Shaping an antibody interface against a DUF1844 domain-containing protein

The surface covered by the binder, an antibody Fv, consists of a helical face and the loops on either side of it. It belongs to a DUF1844 domain-containing protein from an Acidobacteriota bacterium. All structures and binding outcomes described here are computed, not measured.

Target sequence: MADQPQITFTLFVLSLAASAEIHLGSLPPPGSDKPQPPNLKAASHLIEVLAMLKDKTSGNLDEDEERRVDSVLYDLRLRFVEASGGEKRVVEP

Starting design: VH: EVQLQQSGPELVRPGASMKISCKASGYDFLDYAINWVKQSHGKNLEWIGLILPRYDYTSYNQKFKGKATLTVDKSSSTAYMELLSLTSEDSAVYYCARGDFLSPNDNYMKYWGQGTTLTVSS VL: QAVVTQESALTTSPGETVTLTCRSSTGAITTSNAVNWVQEKPDHLFTGLIGGTSKRLPGVPARFSGSLIGDKAALTITGAQTEDEAIYFCALNYNNPLVFGGGTKLTVL

In silico complex, binder last:
Amino acid sequence: MADQPQITFTLFVLSLAASAEIHLGSLPPPGSDKPQPPNLKAASHLIEVLAMLKDKTSGNLDEDEERRVDSVLYDLRLRFVEASGGEKRVVEP
Amino acid sequence: EVQLQQSGPELVRPGASMKISCKASGYDFLDYAINWVKQSHGKNLEWIGLILPRYDYTSYNQKFKGKATLTVDKSSSTAYMELLSLTSEDSAVYYCARGDFLSPNDNYMKYWGQGTTLTVSS
Amino acid sequence: QAVVTQESALTTSPGETVTLTCRSSTGAITTSNAVNWVQEKPDHLFTGLIGGTSKRLPGVPARFSGSLIGDKAALTITGAQTEDEAIYFCALNYNNPLVFGGGTKLTVL
């Protein structure tokens, strides 16, 4: 008889979200006090994984789970744009 | 400097409820978890649960479900633990401790609050 | 229901190497247990030393190291100092809950 706490969908989503945040440079890695430089390719990949998980779980999530994954995706996409878009404009030359 | 400043000691009657505060400073409150720990008899430590302020996510030790409620106020960088239906067995020192965020299974608790002594006495 | 066991007390001397251990009732400790080591000094002064089994946390002196030895987790203090006299707790993660050991009182004479 396994007396293990269970991984939940919400916990898995938050794990992936945290990894994406680290790659966006908005969250320090575990055991660190400092963010690392962005890796936008890795961040984009994790956001795509989360979007795929939302799609594949459609119709099987409770209301709290659905709201959670939607909120996470929205926030990550916004932060991705901020991390990539803030360096695309050159005000002068 | 990272600091977790807890509310002061409390003397309460059985059956009451009370809320302990933990004000964080010296770091970005949304970047880390806040754990809560009970110390009984001056030694025994029990993990109560954690809250992730960034995602408003809580996880509880089964023993403390229905006893403890964890919340945050993001605007003041303050975490709270409310304890309900107090009995003498709830008399202990309670701590908040900063934890890491990446994996709920990796809990690096470098920084602890000074503790809040709760005495439940009739 | 996991029980985490530590030595109740150990005595060492300044300059000596001392190893504190932590054992799980459920079997061998692995990296998935993400062992933490926490120090308690007088008047409830807690600080984390080691997380993720072996990662020394920022500002923790290099004499502290964490490892797995056989089925146990270990905190090794290489060249103990008098200020290392404290109670040391290990904590094991069983995918929530986190379970603390009973603590080891380290005396440095």
């Amino acid at each position: 008889m396994a007396d293990q706490p269970q991984i939940t969908f919400t916990l898995f989503v938050l794990s992936l979200a945290a990894s994406a945040e680290i790659h966006l440079g908005s969250l320090p890695p575990p055991g660190s006090d400092k963010p690392q430089p962005p890796n936008l390719k890795a961040a984009s990949h994790l956001i795509e994984v989360l979007a795929m998980l939302k799609d594949k779980t459609s119709g099987n999530l409770d209301e709290d789970e659905e709201r959670r994954v939607d909120s996470v995706l929205y926030d990550l996409r916004l932060r991705f744009v901020e991390a990539s878009g803030g360096e695309k404009r050159v005000v002068e030359p | 400097e990272v600091q977790l400043q807890q509310s002061g000691p409390e003397l309460v009657r059985p059956g009451a409820s009370m809320k302990i505060s933990c004000k964080a400073s010296g770091y970005d409150f949304l970047d880390y978890a806040i754990n809560w720990v009970k110390q009984s008899h001056g030694k025994n430590l029990e993990w109560i649960g954690l809250i992730l302020p960034r995602y408003d996510y809580t996880s509880y030790n089964q023993k403390f479900k229905g006893k403890a409620t964890l919340t945050v106020d993001k605007s003041s960088s303050t975490a709270y633990m409310e304890l309900l239906s107090l009995t003498s067995e709830d008399s202990a020192v309670y701590y908040c401790a900063r934890g890491d965020f990446l994996s709920p299974n990796d809990n690096y608790m470098k920084y602890w609050g000074q503790g809040t002594t709760l005495t439940v006495s009739s | 229901q996991a029980v985490v066991t530590q030595e109740s007390a150990l005595t060492t001397s300044p300059g000596e190497t001392v190893t504190l251990t932590c054992r799980s009732s459920t079997g061998a400790i692995t990296t998935s247990n993400a062992v933490n080591w926490v120090q308690e000094k007088p008047d409830h002064l807690f600080t984390g030393l080691i997380g993720g089994t072996s990662k020394r946390l920022p500002g923790v002196p290099a004499r502290f190291s964490g490892s797995l030895i056989g089925d146990k987790a270990a905190l090794t203090i290489t060249g103990a100092q008098t200020e290392d006299e404290a109670i040391y707790f290990c904590a094991l993660n069983y995918n929530n809950p986190l379970v603390f050991g009973g603590g080891t009182k380290l005396t440095v004479l």

Numbering runs sequentially along each chain, not by an antibody scheme. At the outset, heavy CDR-H2 lies along the target helix spanning T10 to E21, heavy CDR-H1 and CDR-H3 meet the target loop from L27 to D33, and light CDR-L3 touches target P5. Each trial makes replacements in the parent sequence, meaning the best design so far, and only a predicted improvement is carried forward.

If heavy Y57R and light Y94E/P97E are introduced, as in the first trial, binding is likely to be far poorer. Heavy Y57 rests against target T10, L11 and L14, whereas the two light positions make little or no contact. The variant cannot be placed reliably on the target. A charge on this largely nonpolar patch is a plausible cause, although the glutamates may contribute.

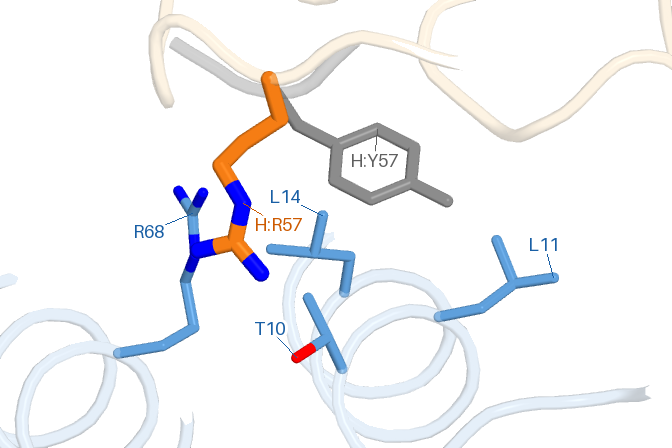
Heavy Y57R is overlaid on the parent pose near target T10, L11, L14 and R68, with the old side chain gray, the new one orange and target residues blue. Dashes in these pictures mark polar contacts in a single prediction; the text goes by what most predictions agree on, which may be fewer bonds.

The second trial, light N95Y/P97Q, improves predicted affinity and supplies the new parent sequence. Where light N95 meets only target P5, the larger tyrosine extends along P5, Q6 and I7. Light Q97 also reaches target P5, and light N96 gains contact with target L11. Broader coverage of the target's N-terminal segment probably accounts for the pair's benefit.

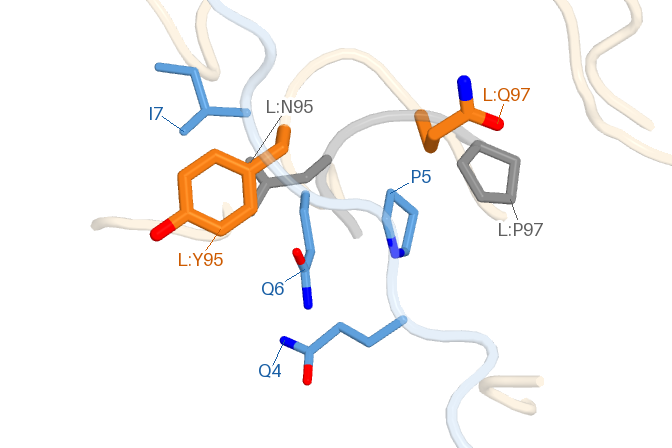
Light N95Y/P97Q is shown with target Q4, P5, Q6 and I7.

Relative to the parent sequence, heavy D31L with light K55N/Y95M makes a poorer predicted binder. Heavy L31 exchanges target L27 and P28 for S26, light N55 remains marginal, and light M95 keeps the tyrosine's partners. The pose shifts, and heavy Y32 and R54 lose hydrogen bonds to the target loop's backbone, which may explain the decline.

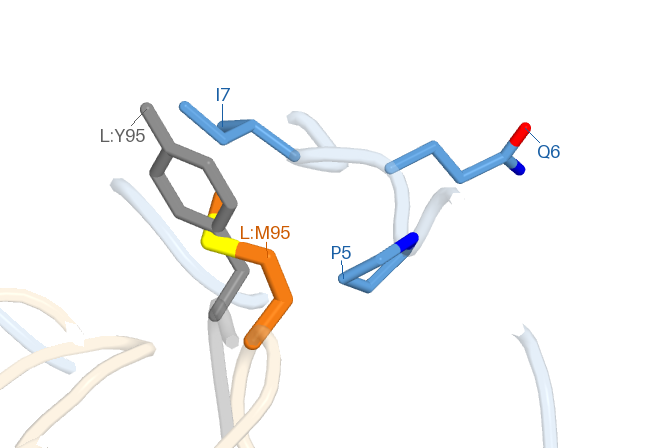
Light Y95M is shown beside target P5, Q6 and I7.

If heavy Y32W/R54T/Y57L is made, binding is expected to be much weaker. These replacements remove the side chains that hydrogen bond to the target S32 backbone, form a salt bridge with target E21, and cover target T10 and L14. Threonine cannot reproduce arginine's reach or charge, but no dependable complex emerges, and the three effects cannot be separated.

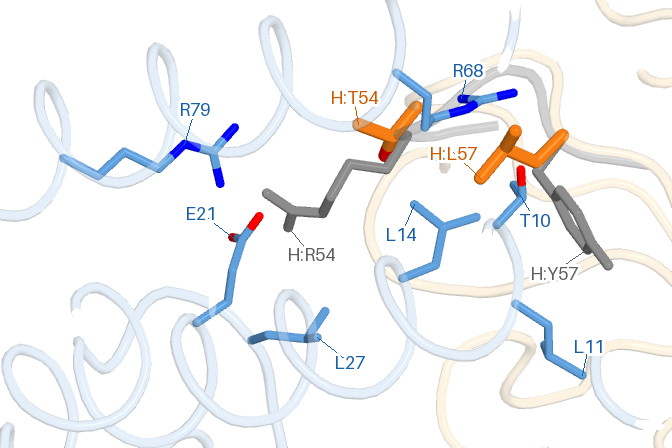
Heavy R54T/Y57L is overlaid on the parent pose near target T10, L14, E21 and L27.

The fifth trial, heavy D31S/F101I/P104F, raises predicted affinity and is carried forward. Heavy P104 has no stable partner, whereas phenylalanine lies against target L11 and S15. The smaller heavy S31 and I101 retain target P28 and L27, respectively, and heavy Y55 gains packing against target A18. Added nonpolar coverage of the helix is a reasonable explanation, though no replacement is tested alone.

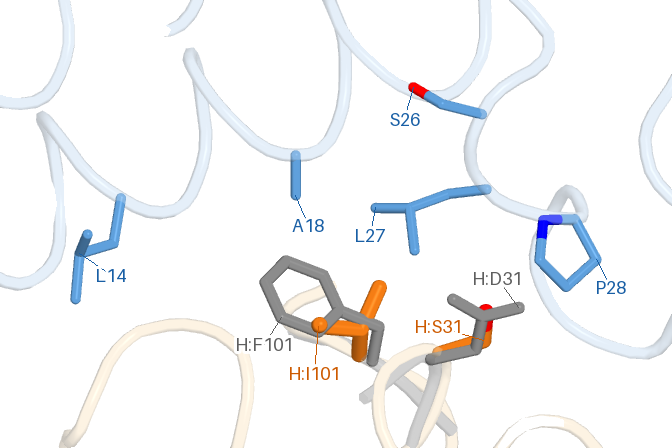
Heavy D31S/F101I is shown with target A18, L27 and P28.

Relative to this parent sequence, heavy Y32F/L102Y gives a roughly equivalent predicted binder and is not retained. Heavy F32 keeps target P28 but, lacking a hydroxyl, loses the hydrogen bond to target S32. Heavy Y102 only grazes target S15 and A18, against which leucine packs. The contacts do not explain why these losses cost so little.

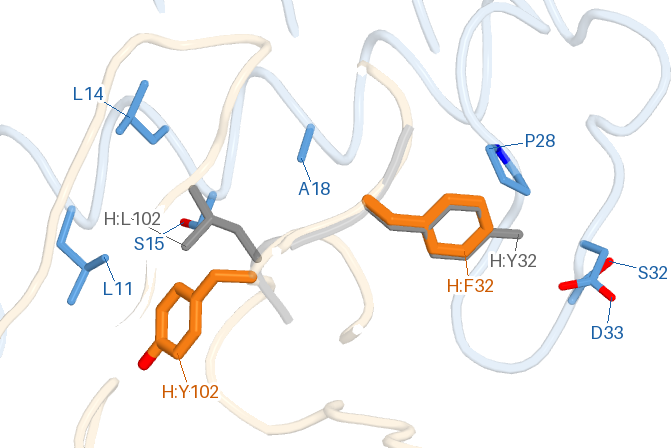
Heavy Y32F/L102Y is shown with target S15, A18, P28 and S32.

With heavy Y32V/Y55S/S103K, binding is likely to be far poorer. In the parent sequence, heavy Y55 covers target L14, A17 and A18 and forms hydrogen bonds with A18, E21 and R68. Serine seems too small to fill this site. The heavy Y32 ring over target P28 also disappears, while heavy S103 has no stable contact to lose. The variant's placement is too uncertain to describe new contacts.

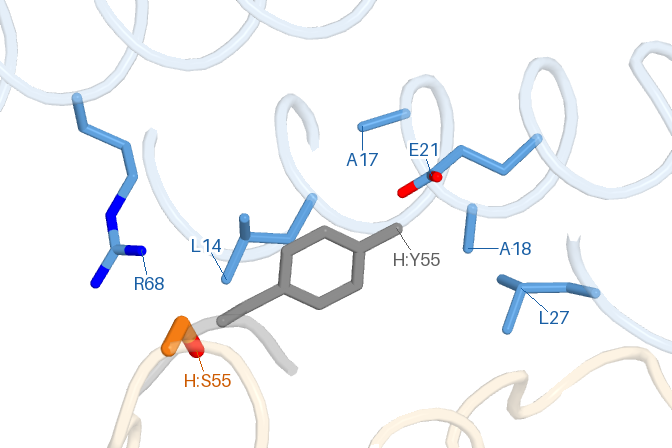
Heavy Y55S is overlaid on the parent pose near target L14, A17, A18 and E21.

The eighth trial, heavy D100S/L102Y, sharply weakens predicted affinity. Heavy D100 packs against target P30 and hydrogen bonds to the G31 backbone, and serine here does neither. Heavy Y102 leaves target S15 and A18 for I22 and the loop, bonding to the P28 backbone. Heavy S31 and Y32 lose loop contacts, suggesting that the new arrangement comes at their expense.

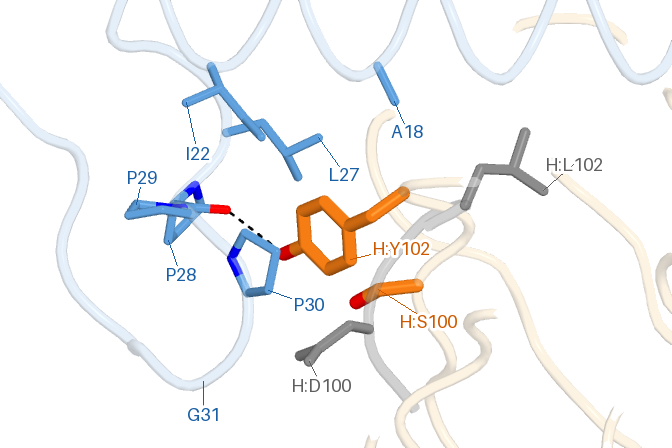
Heavy D100S/L102Y is shown with target A18, I22 and L27 through G31.

Compared with the parent sequence, heavy L30T/Y32F/D100S makes a better predicted binder, which takes its place. Heavy T30 stays peripheral, heavy F32 contacts target P28 and D33, and heavy S100 this time keeps target P30. Hydrogen bonds to the target G31 and S32 backbone are lost, but heavy Y111 gains one to target D33. Engaging D33 may outweigh those losses, and the behavior of heavy S100 appears to depend on its neighbors.

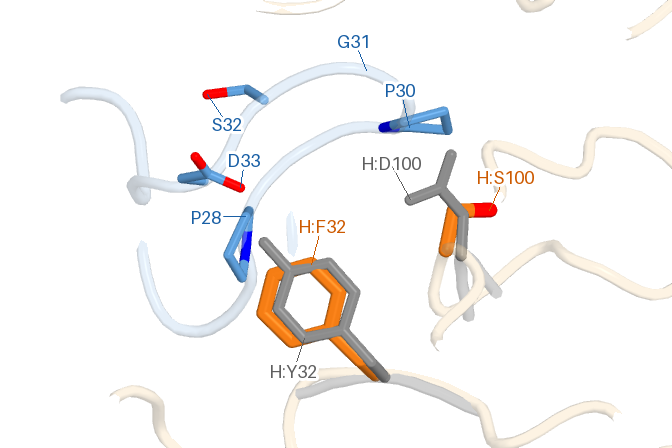
Heavy Y32F/D100S is shown with target P28, P30, G31, S32 and D33.

If heavy R98F/F104W and light Y94R are introduced, poorer binding is expected. Heavy F98 cannot maintain the salt bridge to target D33, and heavy W104 keeps target S15 but loses L11. Heavy F32 also releases target P28 and D33. Light R94 adds packing and a hydrogen bond to the target P5 backbone, apparently too little to compensate.

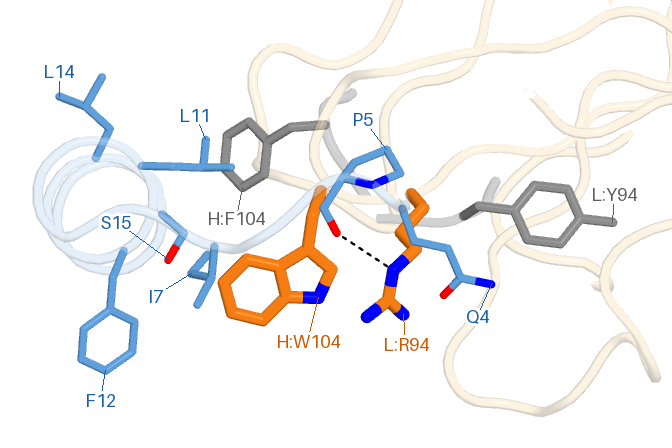
Heavy F104W and light Y94R are shown with target P5, I7, L11 and S15.

The eleventh trial, heavy R54V/Y55Q, greatly reduces predicted affinity. Valine removes the charge paired with target E21, and glutamine removes the ring lying over target L14, A17 and A18. No trustworthy pose is obtained, consistent with these adjacent heavy residues jointly anchoring the antibody on the helix.

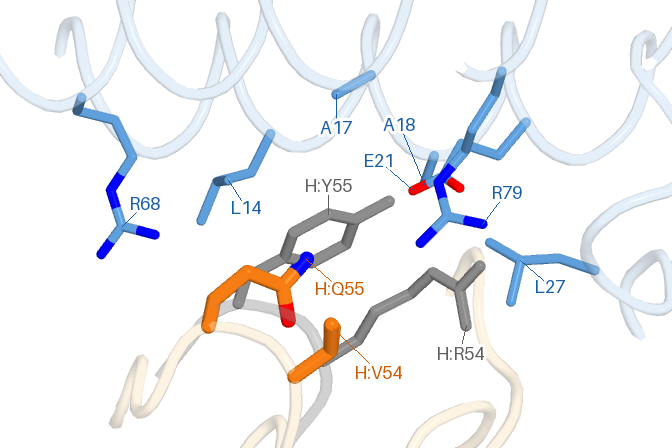
Heavy R54V/Y55Q is overlaid on the parent pose near target L14, A17, A18, E21 and L27.

Relative to the parent sequence, heavy F29L/I101F/D106G yields a poorer binder in the prediction. Heavy F101 meets target A18 and L27 just as isoleucine does, and the other two positions scarcely engage the target. Elsewhere, heavy Y55 loses packing against target A18 and heavy Y111 loses its bond to target D33. The cause may be indirect, perhaps altered loop shape or flexibility.

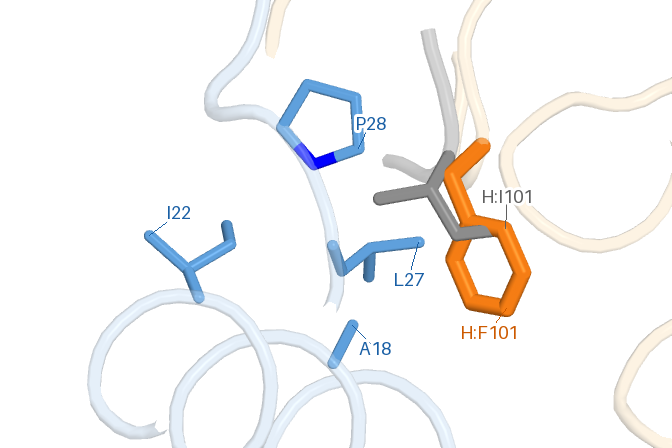
Heavy I101F is shown with target A18, I22, L27 and P28.

If heavy Y55D/L102F/Y111F is made, binding is likely to be much poorer. Heavy D55 forms a salt bridge with target R68 but gives up tyrosine's broad contact with the helix. Heavy F102 retains only A18 of leucine's target partners S15, A18 and P30, and heavy F111 lacks the hydroxyl that bonds to target D33. The new charge pair seems a poor exchange for these interactions.

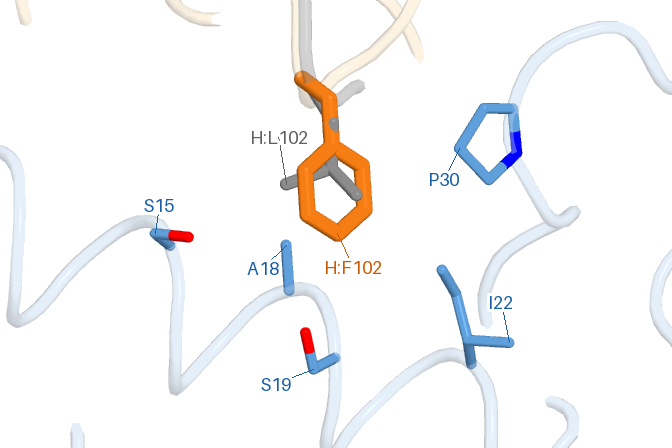
Heavy L102F is shown with target S15, A18, S19, I22 and P30.

The fourteenth trial, heavy L102Y/D106G with light Y94I, lowers predicted affinity. Heavy Y102 trades target S15 for I22 and S19, hydrogen bonding to the latter, while the other replaced positions lose only glancing contacts. However, heavy I101 leaves target A18 and light N96 leaves target L11, so local gains may be offset by a poorer fit elsewhere.

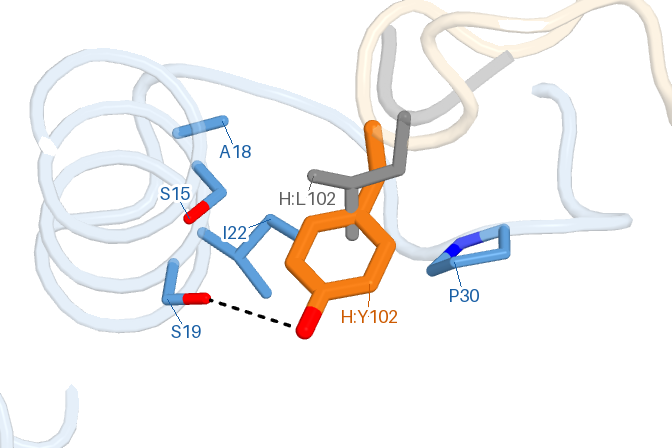
Heavy L102Y is shown with target S15, A18, S19, I22 and P30.

Against the parent sequence, heavy Y55K/S100R with light Y94K makes a far poorer predicted binder. Heavy K55 keeps target L14 and R68 and forms a salt bridge with E21, but no longer covers A17 and A18. Heavy R100 exchanges packing on target P30 for hydrogen bonds to the P28 and P29 backbone, and light K94 remains marginal. Polar gains again appear unable to replace lost packing.

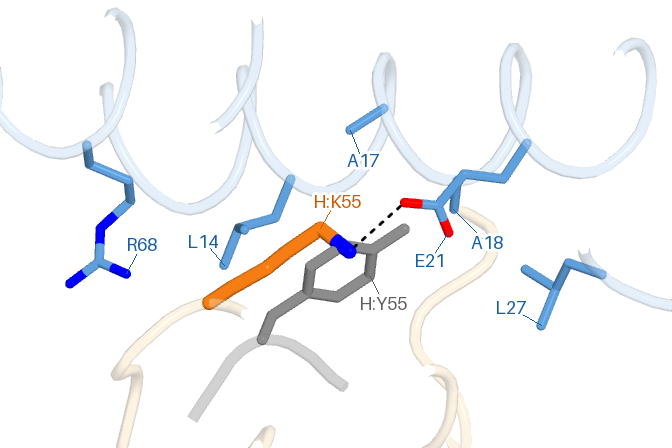
Heavy Y55K is shown with target L14, A17, A18, E21 and R68.

The best design is therefore that of the ninth trial, carrying heavy L30T/D31S/Y32F/D100S/F101I/P104F and light N95Y/P97Q. It is predicted to bind far better than the starting design, and its interface is modelled with confidence.

Final design: VH: EVQLQQSGPELVRPGASMKISCKASGYDFTSFAINWVKQSHGKNLEWIGLILPRYDYTSYNQKFKGKATLTVDKSSSTAYMELLSLTSEDSAVYYCARGSILSFNDNYMKYWGQGTTLTVSS VL: QAVVTQESALTTSPGETVTLTCRSSTGAITTSNAVNWVQEKPDHLFTGLIGGTSKRLPGVPARFSGSLIGDKAALTITGAQTEDEAIYFCALNYYNQLVFGGGTKLTVL

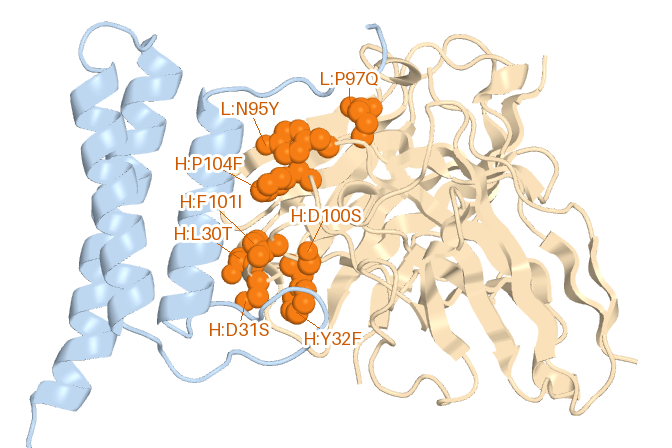
The final complex is shown with the target pale blue, the binder pale orange and side chains that differ from the start as orange spheres.

On the target helix, the predictions favor tyrosines at heavy 55 and 57 over the largely nonpolar face from T10 to A18, with arginine at heavy 54 paired to target E21. Beside them they favor aliphatic side chains at heavy 101 and 102 and phenylalanine at heavy 104. On the proline-rich target loop, the preferred combination has small residues at heavy 31 and 100, rings at heavy 32 and 108, and heavy R98 and Y111 as polar partners for target D33. Light Y95 adds aromatic coverage of target P5 and I7.

Because replacements always come in groups, these preferences remain inferences. The predictions argue against small, polar or charged substitutes for heavy Y55, against giving up heavy Y57 or the arginines facing target E21 and D33, and against aromatic bulk at heavy 102, which never accompanies an improvement. In general, they favor preserving packing on the helix over adding a salt bridge or hydrogen bond at its expense.